Minibinder variants against a DUF3284 domain-containing protein from Dellaglioa

The starting design is an 89-residue, four-helix minibinder that lays its first helix between the strands and helices of its target, a DUF3284 domain-containing protein from Dellaglioa. Its other helices rest mainly on a helical stretch of the target rich in methionine and phenylalanine. All structures and binding effects here are computed, not measured.

Target sequence: MEMEIKLKMPATYLFDQIMESVLYDIHTQTGRKLKRNQLEDFEFTKNFSKTQTAALKVTKIVENESYHFQTENNRNKFEVGYEITVVDADHCLLSYKESMTSKGKMQQMNDVFMSMMMSFFKKRNLKKMMKQIEGKYATS

Starting design: NIIDMNWPKSRLSRHIYLLFLGADFAEATSLERKREIAEKMKPFMTIEKVKEYREKVKKRLFSIYSEEEAKKRLERADKYYKLMKEVLQ

Here is the predicted structure of the unmutated complex.
């Protein structure tokens, strides 16, 4: 899946919001308060519930430009990249990419519809998240 | 739940959770398992959005496949659309 969105916020603001979320998540999941320069190659376990966990590895950090990670459970592995480009002083372009590798052999042709629907669903939710950050910037 | 999916600082955690839910839903083969996953997706969806997504998928199927094949695939898909509607009511 790929998506691009122009946002009414500086690239530095978007990157700072992403880093705040990443550092918060690491602290919540591990108790560790990392600095940004400790993030690349850092690995930890995410706990969504007592029975739903995933491994996460930060694979690329470029200040104000790039955040990439890998995450996986026993069924699926995702590679995700956020790329941020300056448009002007108050606007940036987010380029989002994700790829998935399934470890299971349970996928059928009928799941093509569900995969398409889930792609639309994920794009909608990612846009909603970005619009919430945009709204926070507008009121700061 | 261990993670508050609506917490502002948990935005990326919510997205990662949705990555796995989306894959699990697409890969599940039983209606019972798909219903379990759909219940977990419920806080992030509305009936109106599911109707919109179904129409987008219909357009995509008819652009990729022959009319006969697209209708067949849409018919199979509509049982999952019905499932989502039931969960969201």
């Amino acid at each position: 899946m790929e998506m691009e969105i122009k946002l009414k916020m500086p690239a530095t603001y978007l990157f700072d919001q992403i880093m705040e979320s990443v550092l918060y998540d690491i602290h919540t999941q591990t108790g560790r308060k990392l600095k940004r320069n400790q993030l690349e190659d850092f690995e930890f376990t995410k706990n969504f519930s007592k029975t739903q966990t995933a491994a996460l590895k930060v694979t690329k950090i470029v200040e104000n430009e790039s955040y990439h990670f890998q995450t996986e459970n026993n069924r699926n592995k995702f590679e995700v990249g956020y790329e941020i480009t300056v448009v002007d002083a108050d606007h940036c372009l987010l380029s989002y990419k994700e790829s998935m590798t399934s470890k299971g052999k349970m996928q059928q042709m009928n799941d093509v519809f569900m995969s398409m629907m889930m792609s639309f669903f994920k794009k909608r939710n990612l846009k909603k998240m970005m619009k919430q950050i945009e709204g926070k910037y507008a009121t700061s | 739940n261990i993670i508050d999916m609506n917490w502002p600082k948990s935005r990326l955690s919510r997205h990662i959770y949705l990555l796995f839910l989306g894959a699990d839903f697409a890969e599940a083969t039983s209606l019972e398992r798909k219903r379990e996953i759909a219940e977990k997706m419920k806080p992030f969806m509305t009936i109106e959005k599911v109707k919109e997504y179904r129409e987008k998928v219909k357009k995509r199927l008819f652009s990729i496949y022959s009319e006969e094949e697209a209708k067949k695939r849409l018919e199979r898909a509509d049982k999952y659309y019905k499932l989502m509607k039931e969960v969201l009511q």

Each candidate is made from and compared with the reference, the best design up to that point.

Relative to the starting design, A to F at position 23 is predicted to bind far worse. This helix 1 alanine touches target F78, and phenylalanine also reaches N76 and M100, while binder E27 loses its hydrogen bond to target N76. The ring may be too bulky to fit without disturbing its neighbours.

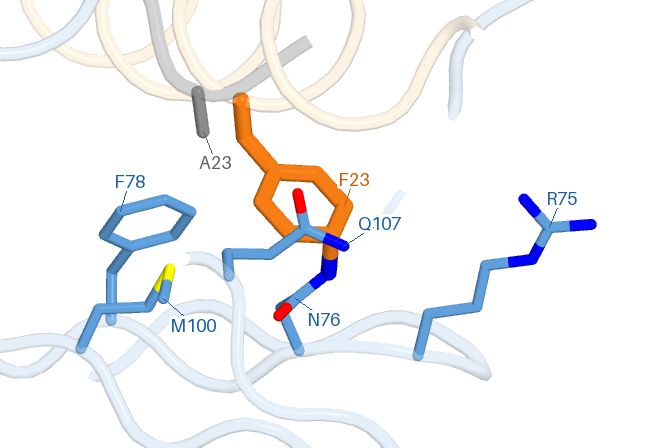
A to F at position 23, old side chain gray and new orange, with target N76, F78 and M100 in blue. The close-ups each come from a single predicted structure, whose polar contacts are dashed; the text goes by what most predictions agree on, which may be fewer bonds.

With Y to M at position 80, the binder's predicted hold on the target is about unchanged. The helix 4 tyrosine lies against target M114, whereas methionine meets D111 and F113, apparently an even exchange. The mutation is not kept.

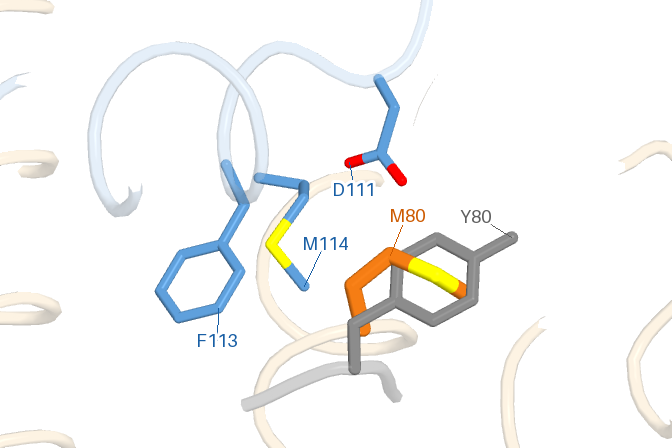
Y to M at position 80, with target D111, F113 and M114.

The expected effect on affinity of F to N at position 20 is strongly detrimental. From helix 1, the phenylalanine nestles among target F48, A54, T71, E72, N73 and F78. The smaller, polar asparagine only grazes this patch, probably leaving its aromatic rings poorly covered.

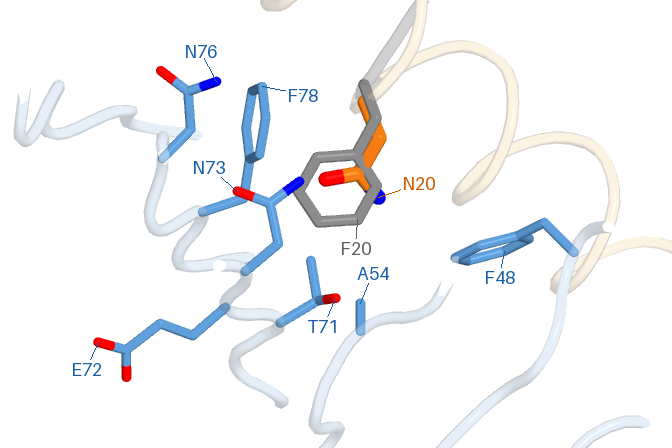
F to N at position 20, with target F48, A54, T71 and F78.

The binder is altered by L to E at position 18, and its modelled grip is greatly loosened. The helix 1 leucine sits against target F121 and N125, and the glutamate variant cannot be placed reliably on the target. The cost of partly burying a charge is a plausible cause.

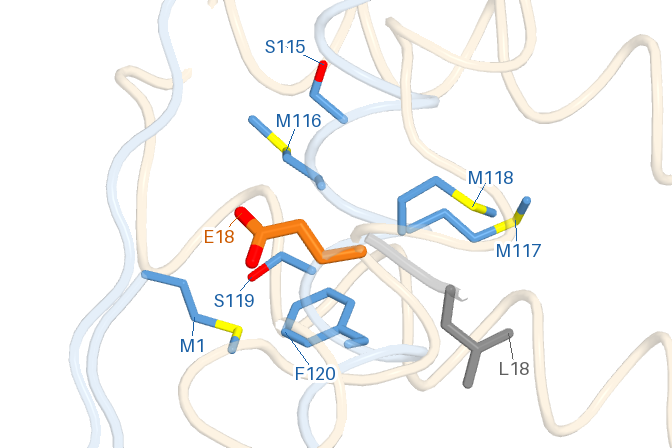
L to E at position 18, overlaid on the reference pose, with target M117, M118 and F120.

Combining F to S at position 20 with A to K at position 26 leaves the predicted hold about as it was, and neither is kept. In helix 1, serine trades the ring's packing for a hydrogen bond to target Q52, and lysine touches target M109 where alanine touched M114. The binder's N-terminus also gains hydrogen bonds. These may offset the missing ring, though the contacts do not settle why this pair fares so much better than asparagine at 20.

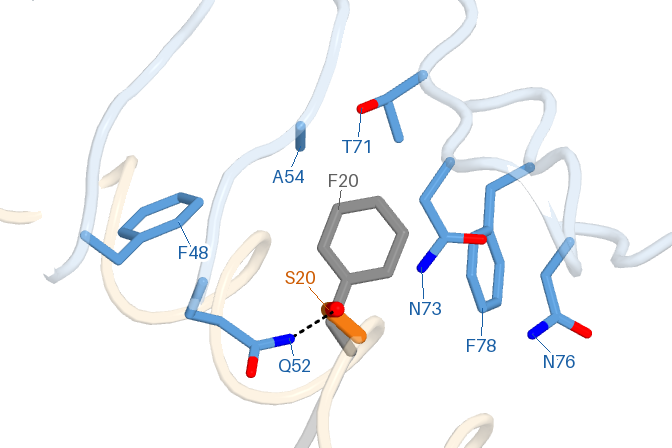
F to S at position 20, with target F48, Q52 and F78.

Judged against the reference, S to Q at position 10 confers improved predicted binding. In the loop before helix 1, serine hardly reaches target S21 and Y24, while the longer glutamine rests on Y24. That packing may explain the gain, along with a new hydrogen bond from binder Y17 to target Q52. This candidate becomes the reference.

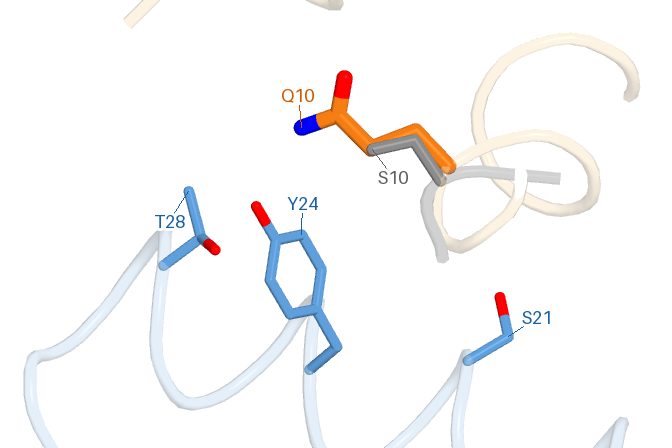
S to Q at position 10, with target S21, Y24 and T28.

Relative to the new reference, L to A at position 18 with F to W at position 25 is predicted to bind far worse. In helix 1, the leucine contacts target K122 and N125 and the phenylalanine contacts M114, but the variant finds no dependable binding position. Lost packing at 18 or crowding at 25 could be responsible.

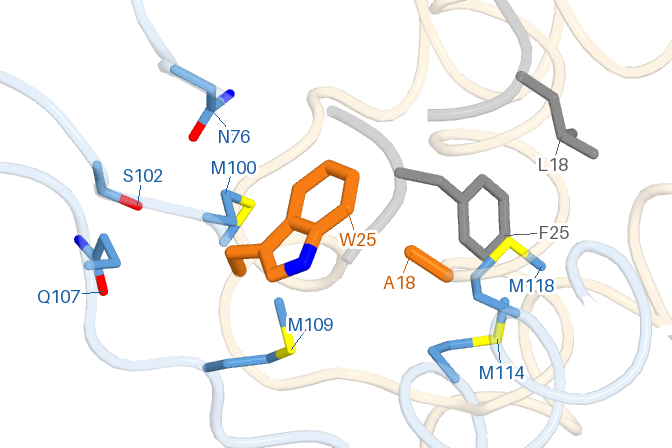
L to A at position 18 and F to W at position 25, overlaid on the reference pose, with target M109, M114 and M118.

With I to Y at position 16 and M to Q at position 41, the computed hold loosens sharply. The helix 1 isoleucine fits against target K46, F48 and F69, and the helix 2 methionine against M118. The variant's placement is uncertain, so overfilling at 16 and added polarity at 41 are only possible explanations.

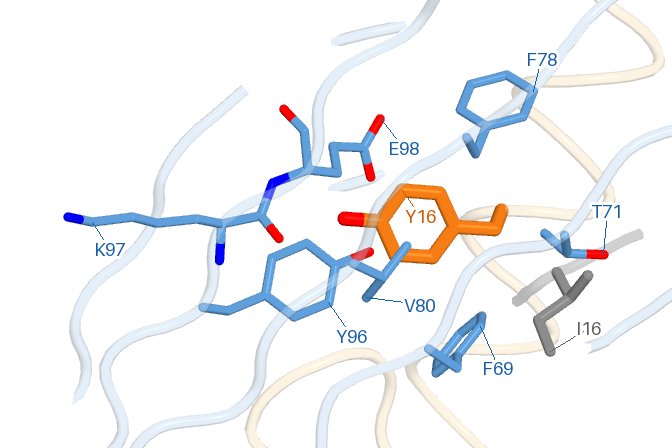
I to Y at position 16, overlaid on the reference pose, with target F69, F78 and Y96.

The expected effect on affinity of L to H at position 19 is severely detrimental. Histidine keeps this helix 1 leucine's contacts with target F78 and K122 and adds hydrogen bonds to Y96 and E98, while binder I16, Y17 and F20 lose contacts. The new bonds probably fail to repay the burial of a polar ring and the disturbance nearby.

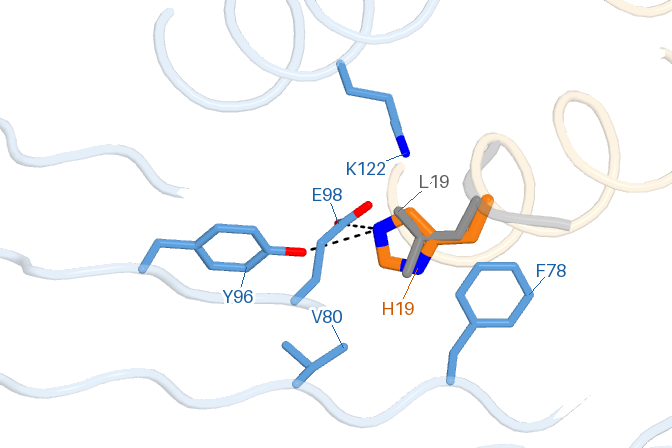
L to H at position 19, with target F78, Y96, E98 and K122.

The binder is altered by F to I at position 25 and E to S at position 27, which loosens its predicted grip. Both lie in helix 1. Isoleucine keeps the contact with target M114 and adds M118, while serine touches target Q107 but gives up the glutamate's hydrogen bonds to N76 and S102. Those lost bonds seem the likelier cause, though neither mutation is tested alone.

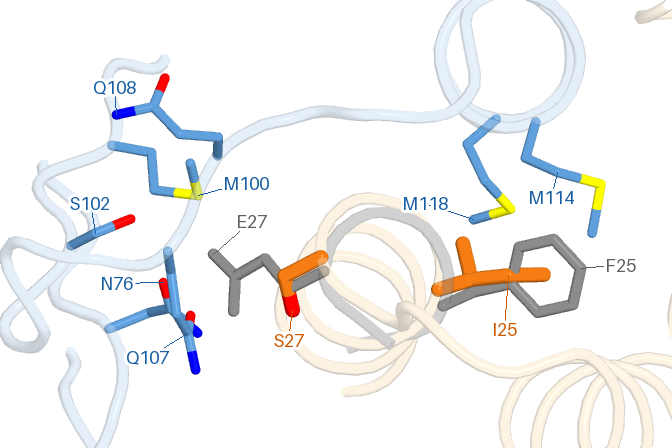
F to I at position 25 and E to S at position 27, with target N76, S102, M114 and M118.

Pairing V to L at position 50 with A to V at position 77 leaves the modelled hold much as it was. In helix 3, leucine settles on target M117, which valine only brushes, and position 77 in helix 4 stays on target F113. Contacts elsewhere are both gained and lost, and the pair is not kept.

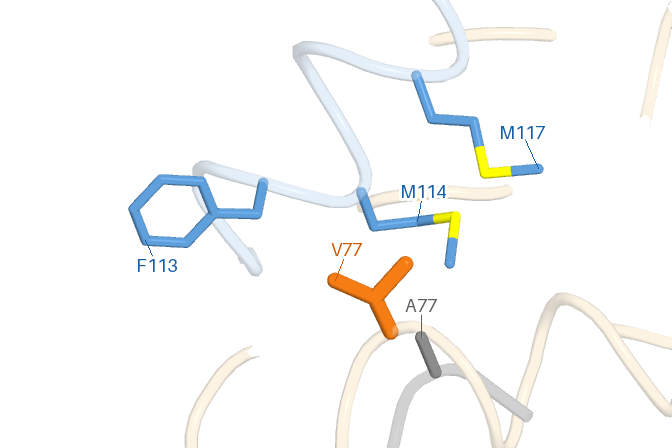
A to V at position 77, with target F113, M114 and M117.

Judged against the reference, D to N at position 24 with K to Y at position 40 confers diminished predicted binding. Neutral asparagine loses the helix 1 aspartate's salt bridge to target R75. In helix 2, lysine leans on target Q52, whereas tyrosine finds no lasting partner. Either loss could contribute.

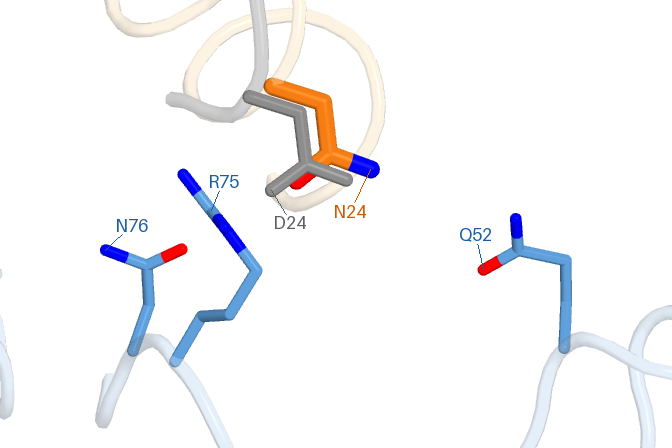
D to N at position 24, with target Q52, R75 and N76.

Relative to the reference, L to V at position 19 with D to M at position 24 is expected to bind about the same. Valine keeps target F78 but not K122, and methionine gives up the salt bridge to target R75, only skimming Q52. The binder shifts and forms other contacts, including a hydrogen bond from its H15 to target E98, which may compensate. The reference stands.

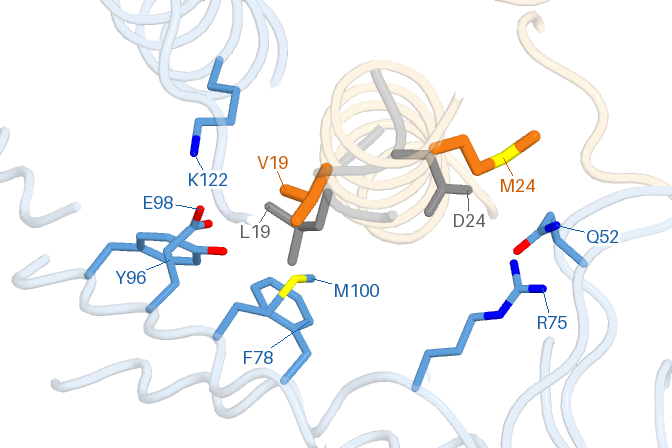
L to V at position 19 and D to M at position 24, with target Q52, R75, F78 and K122.

With G to L at position 22 and K to E at position 49, the predicted hold tightens. The helix 1 glycine scarcely meets target M118, whereas leucine fills the space against M117, F121 and K122. In helix 3, glutamate removes a positive charge beside target R124 and forms a salt bridge with K128. Packing and charge matching may both help, and the two mutations are carried forward together.

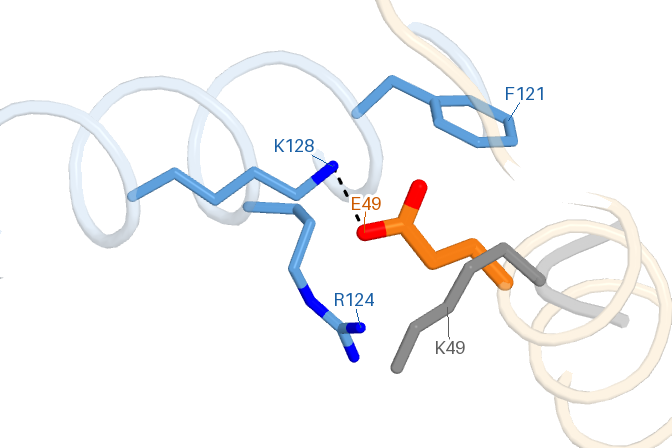
K to E at position 49, with target F121, R124 and K128.

The expected effect on affinity of W to N at position 7 with Y to L at position 53 is beneficial. In the opening loop, asparagine keeps a hydrogen bond to target Y24 without the tryptophan's packing. In helix 3, leucine retains the tyrosine's contacts with target F113, M116, M117, F120 and F121 but drops its hydrogen bonds to the target backbone. Leucine may suit this oily patch better, though binder H15 also changes partners and the source of the gain is unclear. Both mutations join the reference.

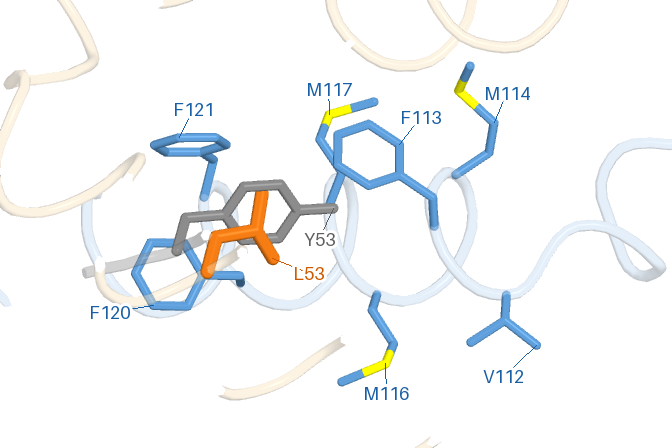
Y to L at position 53, with target F113, M116, M117, F120 and F121.

The binder is altered by K to L at position 56, and its modelled grip stays about as it was. Either side chain reaches from helix 3 to target F120, suggesting that the lysine's carbon chain already supplies the useful contact. The lysine stays.

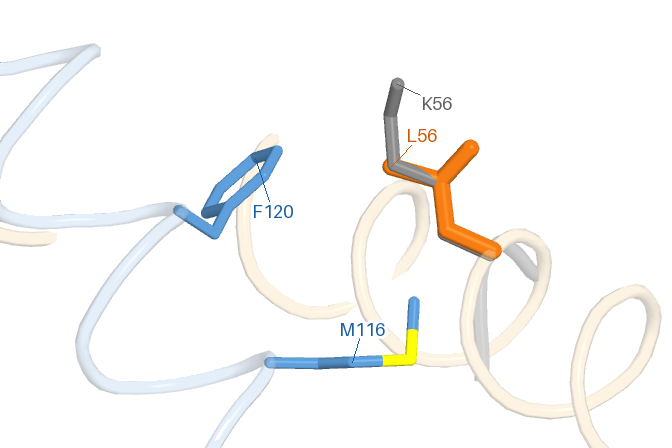
K to L at position 56, with target M116 and F120.

Combining R to L at position 11 with Y to L at position 17 leaves the predicted hold essentially as it was. In helix 1, position 11 keeps target M129 and sheds a like charge near K136, but loses I133 and a hydrogen bond to Q132. Position 17 keeps target F48 and loses its hydrogen bond to Q52. Less repulsion may balance these losses, and neither mutation is kept.

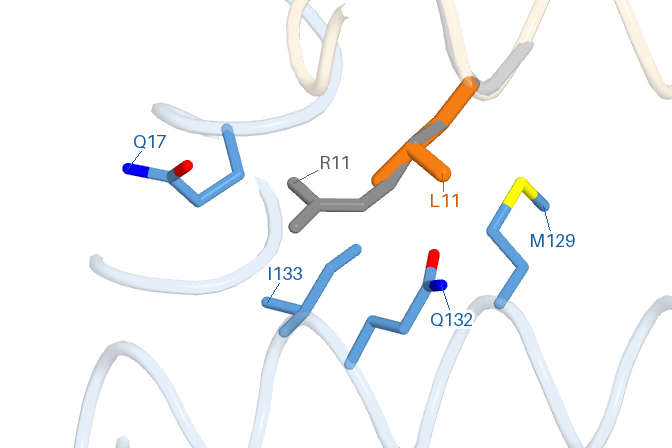
R to L at position 11, with target M129, Q132 and I133.

The best design overall carries S to Q at position 10, G to L at position 22, K to E at position 49, W to N at position 7 and Y to L at position 53. It is predicted to bind far better than the start, through a confidently modelled interface.

Final design: NIIDMNNPKQRLSRHIYLLFLLADFAEATSLERKREIAEKMKPFMTIEEVKELREKVKKRLFSIYSEEEAKKRLERADKYYKLMKEVLQ

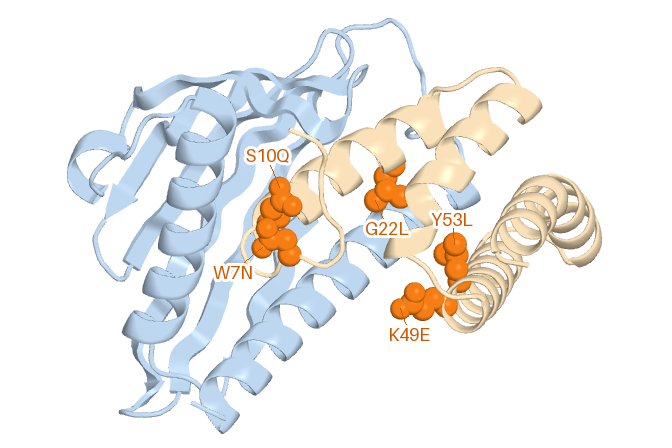
The final complex, target pale blue and binder pale orange, with side chains that differ from the start as orange spheres.

Against this target, the predictions favor a hydrophobic core along helix 1, with binder I16, L19 and F20 on the strand surface around target F48, F69 and F78, and binder L18, L22 and F25 on the helical side. They favor glutamine at 10 against target Y24. Two further preferences are supported only as pairs: leucine at 22 with glutamate at 49 facing target R124 and K128, and asparagine at 7 with leucine at 53 among the target's methionines and phenylalanines. The polar contacts of binder D24 and E27 look worth keeping, though the D24 salt bridge, like the F20 ring, is dispensable in some combinations. Hydrophobic swaps at 11, 17, 50, 56, 77 and 80 bring no predicted gain as tested. The predictions argue against a bulky ring at 23, a negative charge at 18, histidine at 19, asparagine at 20 and, less certainly, tyrosine at 16.